Q: What surface does this minibinder cover on its target, a bacterial N-acetyltransferase domain-containing protein?

The target sequence is: MMTPHRIEISDQPNTEAEHLLGSSLAAFNEAITGFNDRQPLTVLIKDPDTAQIVGGITGKTTLGMAFLDLFHLPEHLRGSGLGSELLQAFENEARRRGCRHAVLYTLSFQAPGFYEKHGWVKFGEVPCEPAGSSRVFLSKPL

The starting binder, 65 residues long, is: SDDDEENEETLKQILFDYGDNDYELLAFAGFYAKDKGVSEEKVVEFLERNGLSEDFIDLFRQVMQ

Here is the predicted structure of the unmutated complex.
């Protein structure tokens, strides 16, 4: 006898379900590739008095590749080399994990020159709004 | 061949992991194809088989130029 599975719709957070589904997906990917190296990679700046997160980098690693997702440094912290320290920390952790490459995309009017100064190289570009802007794709060998 | 089969499996994992975010998918698939020398045509065929829109495939072609 085949009993139909129950389908439930929810608008509530469910950390246990997210963990279970993510673990099942990771096991499936490992069985196919022989790897389970998909991991978050986060580098944070915290306020020394309040411990609040004030900036940093988020990303992930998988398949020998690191992806830099978000990079935020508040304006009052810029110009002191802190951005370079954060980027180096991201790259070093990706390298420690065994990644051979890092990849990101950014907007053409955001600082792609910053990444280029640190050895990142453009490999692609697609137009976007506003007119004259593009999304720039960069990579770096680690 | 073995290279084609390995590339297909890696592309499947990239699509599975990043298929919900177009720009992440472009970044990972685009870089992988360039790094491994997988032809644009082979990746486009893969994307078509997996239901990616023509608008997305046009973006992928631009990344590969």
């Amino acid at each position: 006898m085949m009993t139909p599975h129950r389908i439930e719709i929810s608008d509530q957070p469910n950390t246990e379900a997210e963990h279970l589904l993510g673990s099942s997906l990771a096991a499936f990917n490992e069985a196919i590739t022989g790897f389970n190296d998909r991991q978050p990679l986060t580098v944070l700046i915290k306020d020394p008095d309040t411990a609040q997160i004030v900036g940093g980098i988020t990303g992930k690693t998988t398949l020998g590749m690191a992806f830099l997702d978000l990079f935020h440094l508040p304006e009052h912290l810029r110009g002191s080399g802190l951005g370079s320290e954060l980027l180096q920390a991201f790259e070093n952790e990706a390298r420690r994990r065994g990644c051979r490459h890092a990849v990101l995309y950014t907007l053409s009017f955001q600082a792609p020159g910053f990444y280029e100064k640190h050895g990142w190289v453009k490999f692609g570009e697609v137009p976007c709004e506003p007119a004259g802007s593009s999304r720039v794709f960069l990579s770096k060998p680690l | 061949s073995d290279d084609d089969e390995e590339n297909e499996e890696t592309l499947k994992q990239i699509l599975f992991d990043y298929g919900d975010n177009d720009y992440e998918l472009l970044a990972f698939a685009g870089f992988y194809a360039k790094d491994k020398g997988v032809s644009e045509e082979k990746v486009v065929e893969f994307l078509e088989r997996n239901g990616l829109s023509e608008d997305f495939i046009d973006l992928f072609r631009q990344v590969m130029q």

A: It lies mainly across the target's strands, where M65, F67, V103, Y105, F123 and F137 form a largely hydrophobic surface, and it also meets the target's positively charged R38, K60 and R135. The binder's second helix covers much of this area, with help from its first and fourth helices. All structures and effects on binding discussed here are computed, not measured.

Q: What does N21D do, in the loop after the binder's first helix?

A: Predicted affinity falls, and the starting design remains the incumbent. Binder N21 only grazes target Y105, and the variant cannot be placed reliably on the target. The added negative charge may be unwelcome, but so faint a contact explains little.

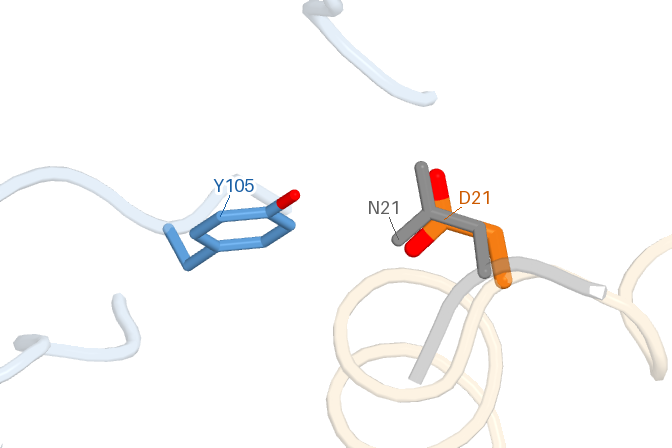
N21D beside target Y105, with the old side chain in gray, the new one in orange and the target's residues in blue. Only one of the repeated predictions is pictured each time, with dashes for its possible hydrogen bonds; some don't hold up in repeat predictions, and the text doesn't count them.

Q: And F28L, in the second helix?

A: This variant is a poorer predicted binder. Binder F28 rests against target M65 and F67, whereas leucine yields no dependable binding geometry. Leucine is also hydrophobic, so its shorter, branched shape may be what suits this patch less well.

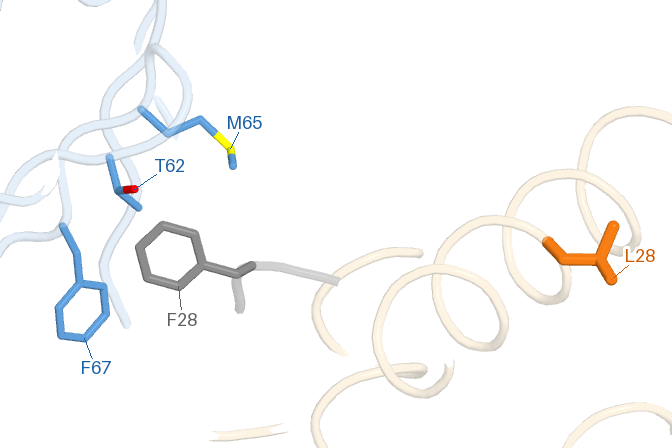
F28L with target T62, M65 and F67.

Q: What about Y23W, earlier in that helix?

A: Predicted affinity rises, and the variant becomes the incumbent. The tyrosine lies against target Y105 and R135 and hydrogen-bonds to R135. Tryptophan gives up that bond but keeps both neighbors and reaches target F137, while binder Q62 gains contact with target V126. The broader ring probably covers enough extra hydrophobic surface to outweigh the lost bond.

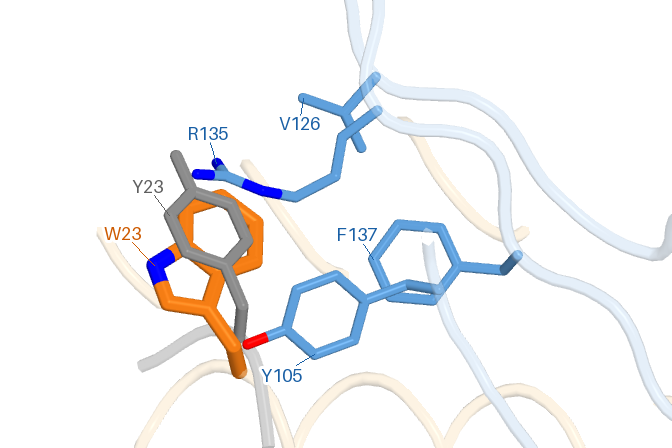
Y23W among target Y105, V126, R135 and F137.

Q: How does G30L fare, in the middle of the second helix?

A: It is predicted to weaken binding greatly. Binder G30 just brushes target F123, and with leucine there is no convincing bound arrangement. Glycine has no side chain, so a plausible reading is that leucine needs room this spot lacks.

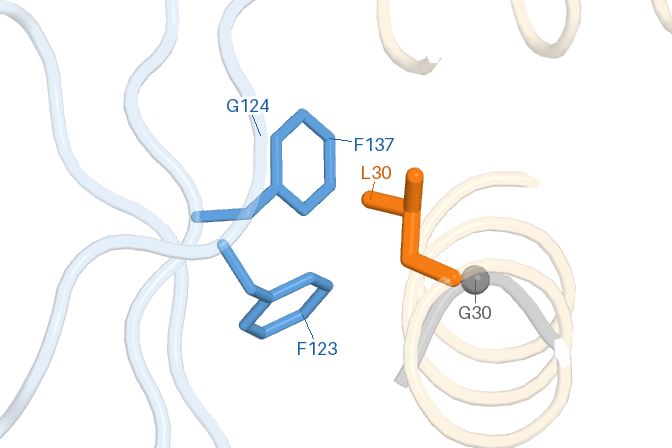
G30L near target F123, G124 and F137.

Q: Back at binder position 23, what follows from W23F?

A: Predicted affinity falls sharply. Tryptophan spans target Y105, R135 and F137, while the phenylalanine variant has no well-defined placement. An aromatic ring alone seems insufficient: phenylalanine is smaller than tryptophan, and it lacks the polar group that both tryptophan and tyrosine carry.

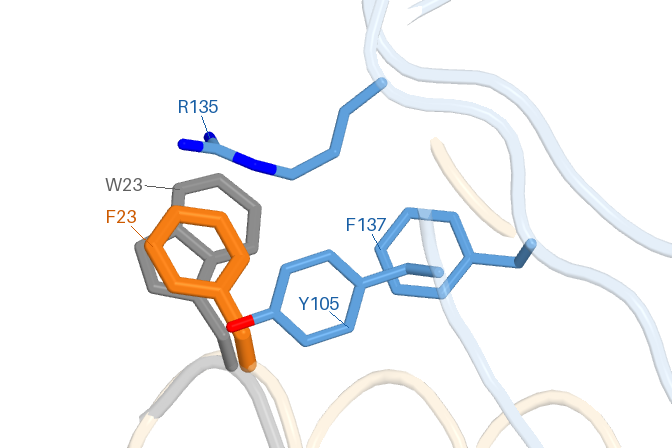
W23F with target Y105, R135 and F137.

Q: What happens with V63F, in the fourth helix?

A: The result is a much poorer predicted binder. Binder V63 nestles against target F123 and F137, and the modelled complex becomes uncertain once it is replaced. Aromatic neighbors can favor another ring, but this space probably fits only something more compact.

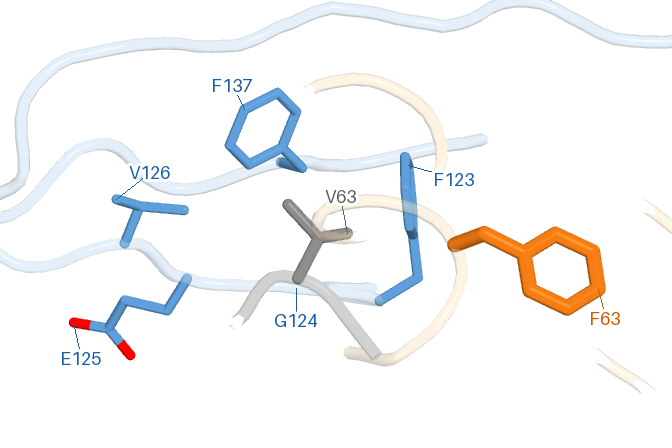
V63F alongside target F123, V126 and F137.

Q: What about D17E+F31V+K34W, across the first and second helices?

A: Together they are predicted to weaken binding severely. In the incumbent, binder D17 hydrogen-bonds to target T62 and makes a backbone hydrogen bond with target R38. Binder F31 sits among target H101, V103, F123 and S139, and binder K34 bonds to the backbone of target F123. The variant has no trustworthy placement. Lengthening the acid, removing the ring or replacing the amine could each hurt, and their effects cannot be separated here.

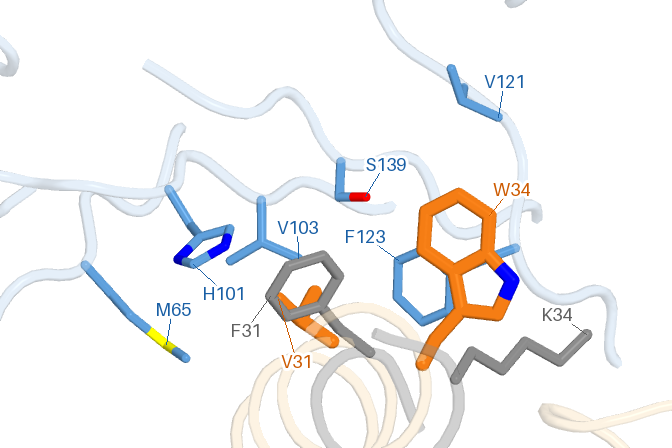
F31V and K34W with target H101, V103, F123 and S139.

Q: And K34M as a single substitution?

A: Predicted affinity falls. Methionine still lies along target F123, as lysine's carbon chain does, but it cannot donate the hydrogen bond to that residue's backbone. Binder Q13 also loses touch with target F35. The missing bond is a likely cause of the decline.

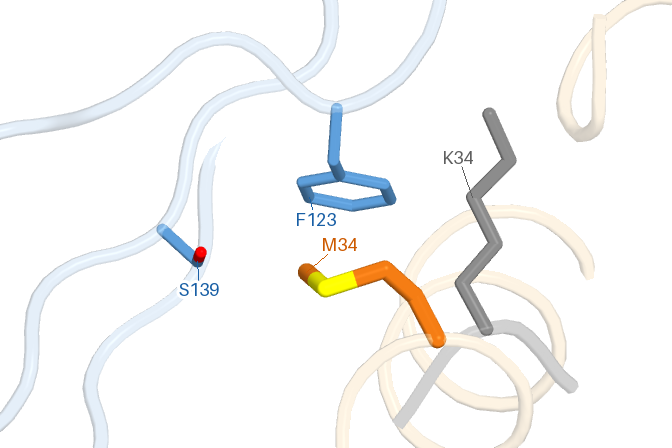
K34M next to target F123 and S139.

Q: What does E9L do, in the first helix?

A: It gives a better predicted binder and joins Y23W in the incumbent. The glutamate has no consistent partner, whereas leucine meets the target's F28, probably extending the hydrophobic interface. Binder D17 also trades its backbone hydrogen bond with target R38 for packing and a salt bridge, which may contribute. The gain comes despite binder Q13 leaving target F35 and binder F28 leaving target V103.

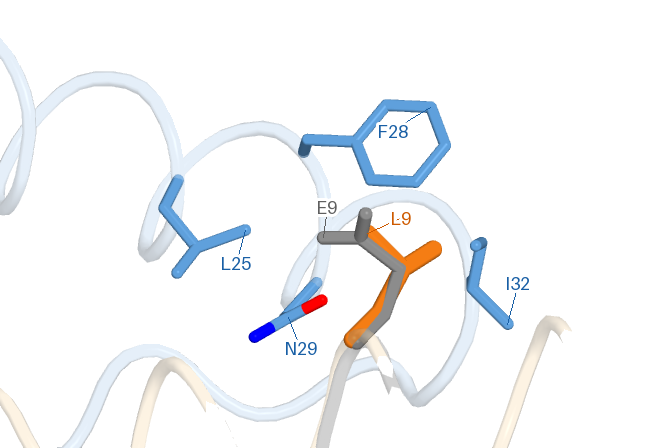
E9L facing target L25, F28, N29 and I32.

Q: How about L26D, in the second helix?

A: Predicted affinity falls steeply. Binder L26 leans on target F137, and the aspartate variant finds no reliable fit. A short, charged side chain is costly to shield from water, so it is presumably a poor partner for that nonpolar ring.

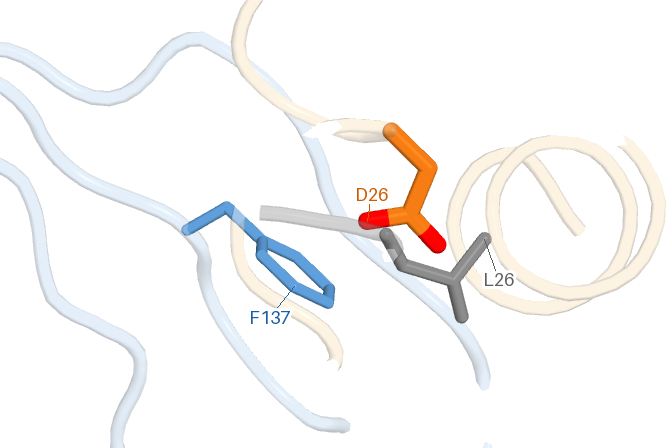
L26D beside target F137.

Q: And its neighbor, with A27W?

A: That variant is a far poorer predicted binder. Binder A27 touches target F137 with just a methyl side chain, and tryptophan leaves the complex poorly defined. The helix probably runs so close to the target here that a large ring would push the two apart.

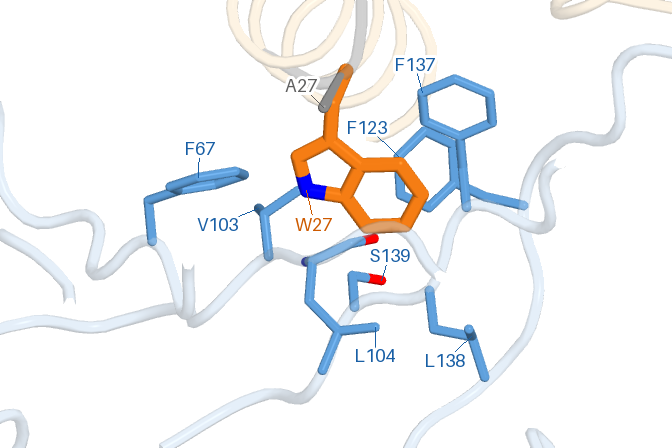
A27W among target F67, V103, F123 and F137.

Q: What comes of K34F, further along the helix?

A: It is predicted to weaken binding. Phenylalanine keeps the contact with target F123 but loses the hydrogen bond to its backbone, just as methionine does. The shared pattern suggests that hydrophobic contact alone does not make up for lysine's amine.

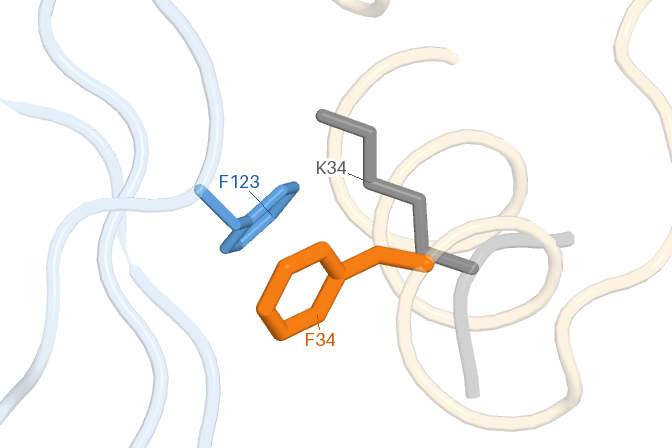
K34F next to target F123.

Q: How does F16Q+A27W+L59K turn out, spread over the first, second and fourth helices?

A: Predicted affinity falls a long way. In the incumbent, binder F16 contacts target G22 and R38, binder A27 meets target F137, and binder L59 skims target V126. No clear bound arrangement emerges for the variant. A27W is heavily penalized by itself and could account for this, so little can be concluded about the other two substitutions.

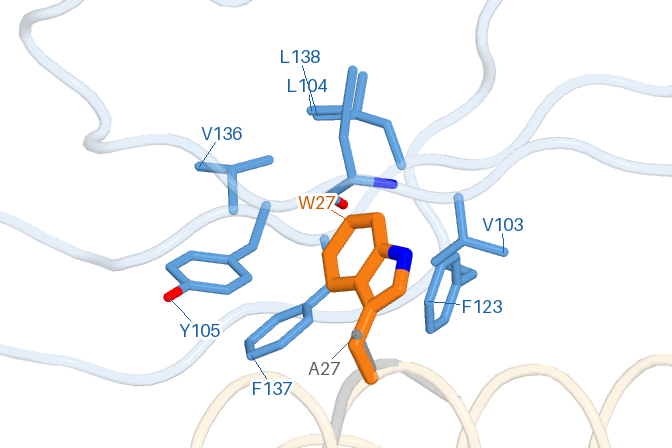
A27W with target V103, Y105, F123 and F137.

Q: What is the effect of W23V?

A: It makes a much poorer predicted binder. Valine still touches target Y105, R135 and F137, but not V126, which tryptophan also reaches in this incumbent. New contacts from binder D35 to target H101, including a hydrogen bond, and from binder L59 to target V126 do not compensate. A small side chain can keep most of the same neighbors while probably burying far less of their surface.

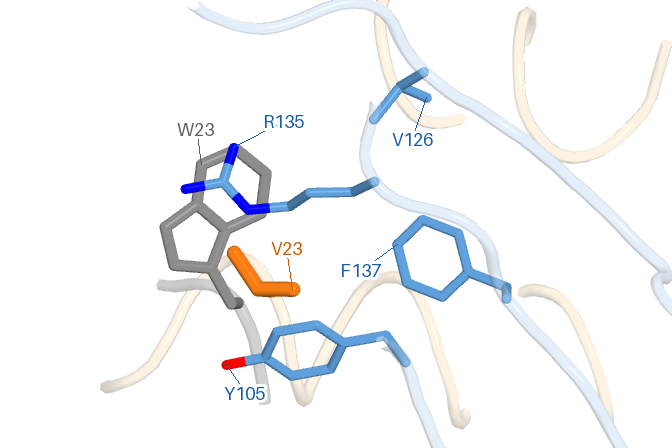
W23V among target Y105, V126, R135 and F137.

Q: And F28M, in the binder's second helix?

A: This is predicted to strengthen binding, and it is carried forward with E9L+Y23W. Methionine keeps target M65 and F67 and adds V103. In the binder's first helix, T10 now meets target L63, Q13 meets target D37, and D17 makes a backbone hydrogen bond with target K60. Set beside the earlier leucine result, this suggests that a flexible, unbranched chain follows the patch especially well.

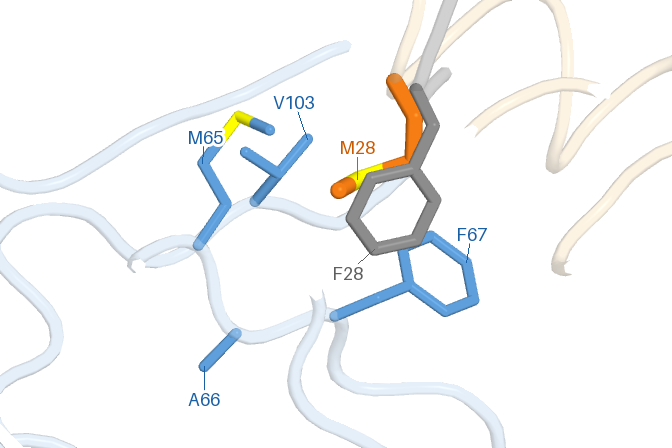
F28M with target M65, A66, F67 and V103.

Q: What does Y18F change, in the first helix?

A: Predicted affinity is essentially unchanged, so the incumbent keeps tyrosine. Either ring lies against target K60, T62 and F67. Removing the hydroxyl costs a hydrogen bond to target T62, and contacts from binder Q13 to target D37 and binder Y32 to target M65 also disappear. The ring appears to supply most of this position's value.

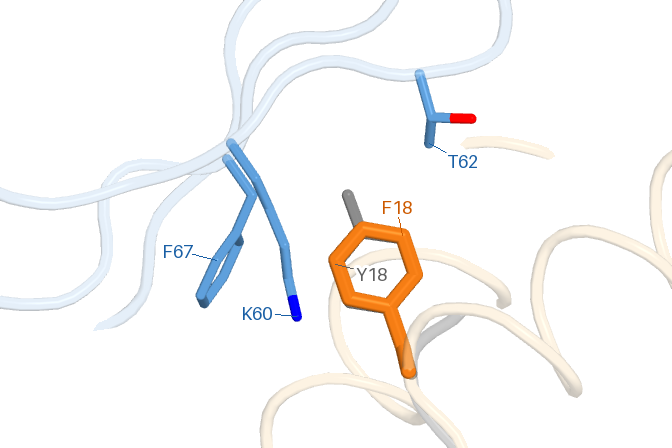
Y18F alongside target K60, T62 and F67.

Q: How does A27Y fare?

A: It is predicted to weaken binding drastically. Where alanine fits against target F137, tyrosine leaves the binder without a credible placement. As with tryptophan, crowding is the likely reason.

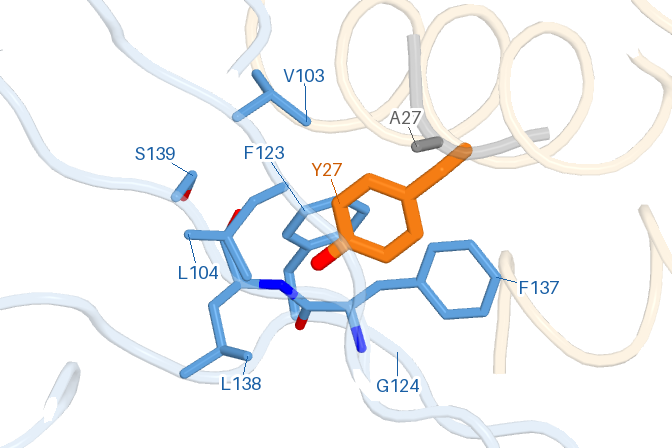
A27Y near target V103, F123, F137 and S139.

Q: What about F16Y+E24P+D35L, in the first and second helices?

A: Predicted affinity rises, making this the incumbent. Binder residue 16 shifts from target G22 and L25 to target R38. Binder E24 touches target F67 but sits near the similarly charged target D69; proline keeps F67, adds target Y105 and removes the charge. Binder L35 contacts target H101 as the aspartate does, while binder Q13 loses target D37. Relief of charge repulsion is a reasonable explanation, and proline is often tolerated near the start of a helix, but no substitution here is isolated, so the credit belongs to the set.

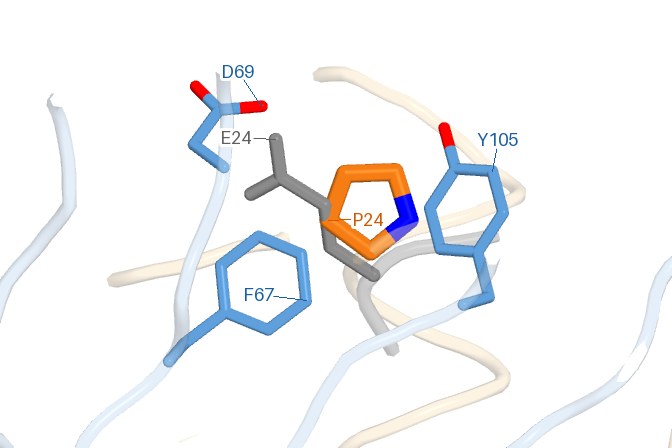
E24P with target F67, D69 and Y105.

Q: Which design comes out best overall?

A: The one carrying E9L+F16Y+Y23W+E24P+F28M+D35L. It is a far better predicted binder than the starting design, and its interface is modelled with confidence.

Its sequence is: SDDDEENELTLKQILYDYGDNDWPLLAMAGFYAKLKGVSEEKVVEFLERNGLSEDFIDLFRQVMQ

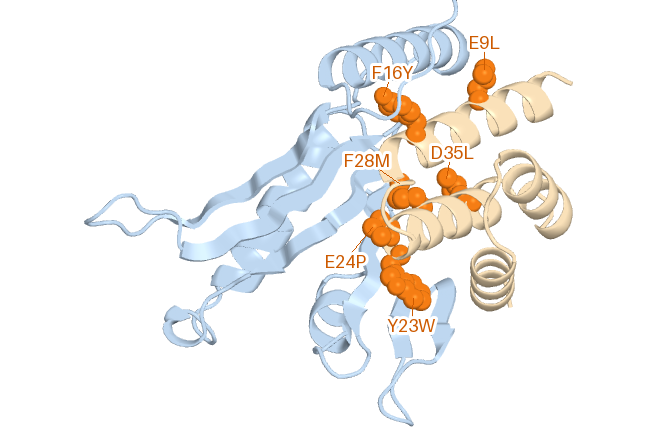
The whole final complex, with the target in pale blue, the binder in pale orange and side chains that differ from the start as orange spheres.

Q: So what does this target want from a binder?

A: The predictions favor a second helix whose hydrophobic side chains are sized to the target's strands. That means a broad tryptophan at binder position 23 against target Y105, V126, R135 and F137, and a flexible methionine at 28 against target M65, F67 and V103. Around target F137, they favor the binder's leucine at 26, small alanine at 27 and compact valine at 63. Binder F31 is also embedded in the interface, though it is never changed alone.

Among polar contacts, they favor binder K34 bonding to the backbone of target F123, and the best design retains binder D17 paired with target R38. In the first helix, leucine is preferred to glutamate at 9, and the ring at 18 serves with or without its hydroxyl. Binder Y16, P24 and L35 are favored as a group, one that removes an acid near target D69.

The predictions argue against bulky side chains at binder positions 27, 30 and 63, aspartate at 21 or 26, leucine at 28, anything smaller at 23, and a purely hydrophobic replacement for the lysine at 34.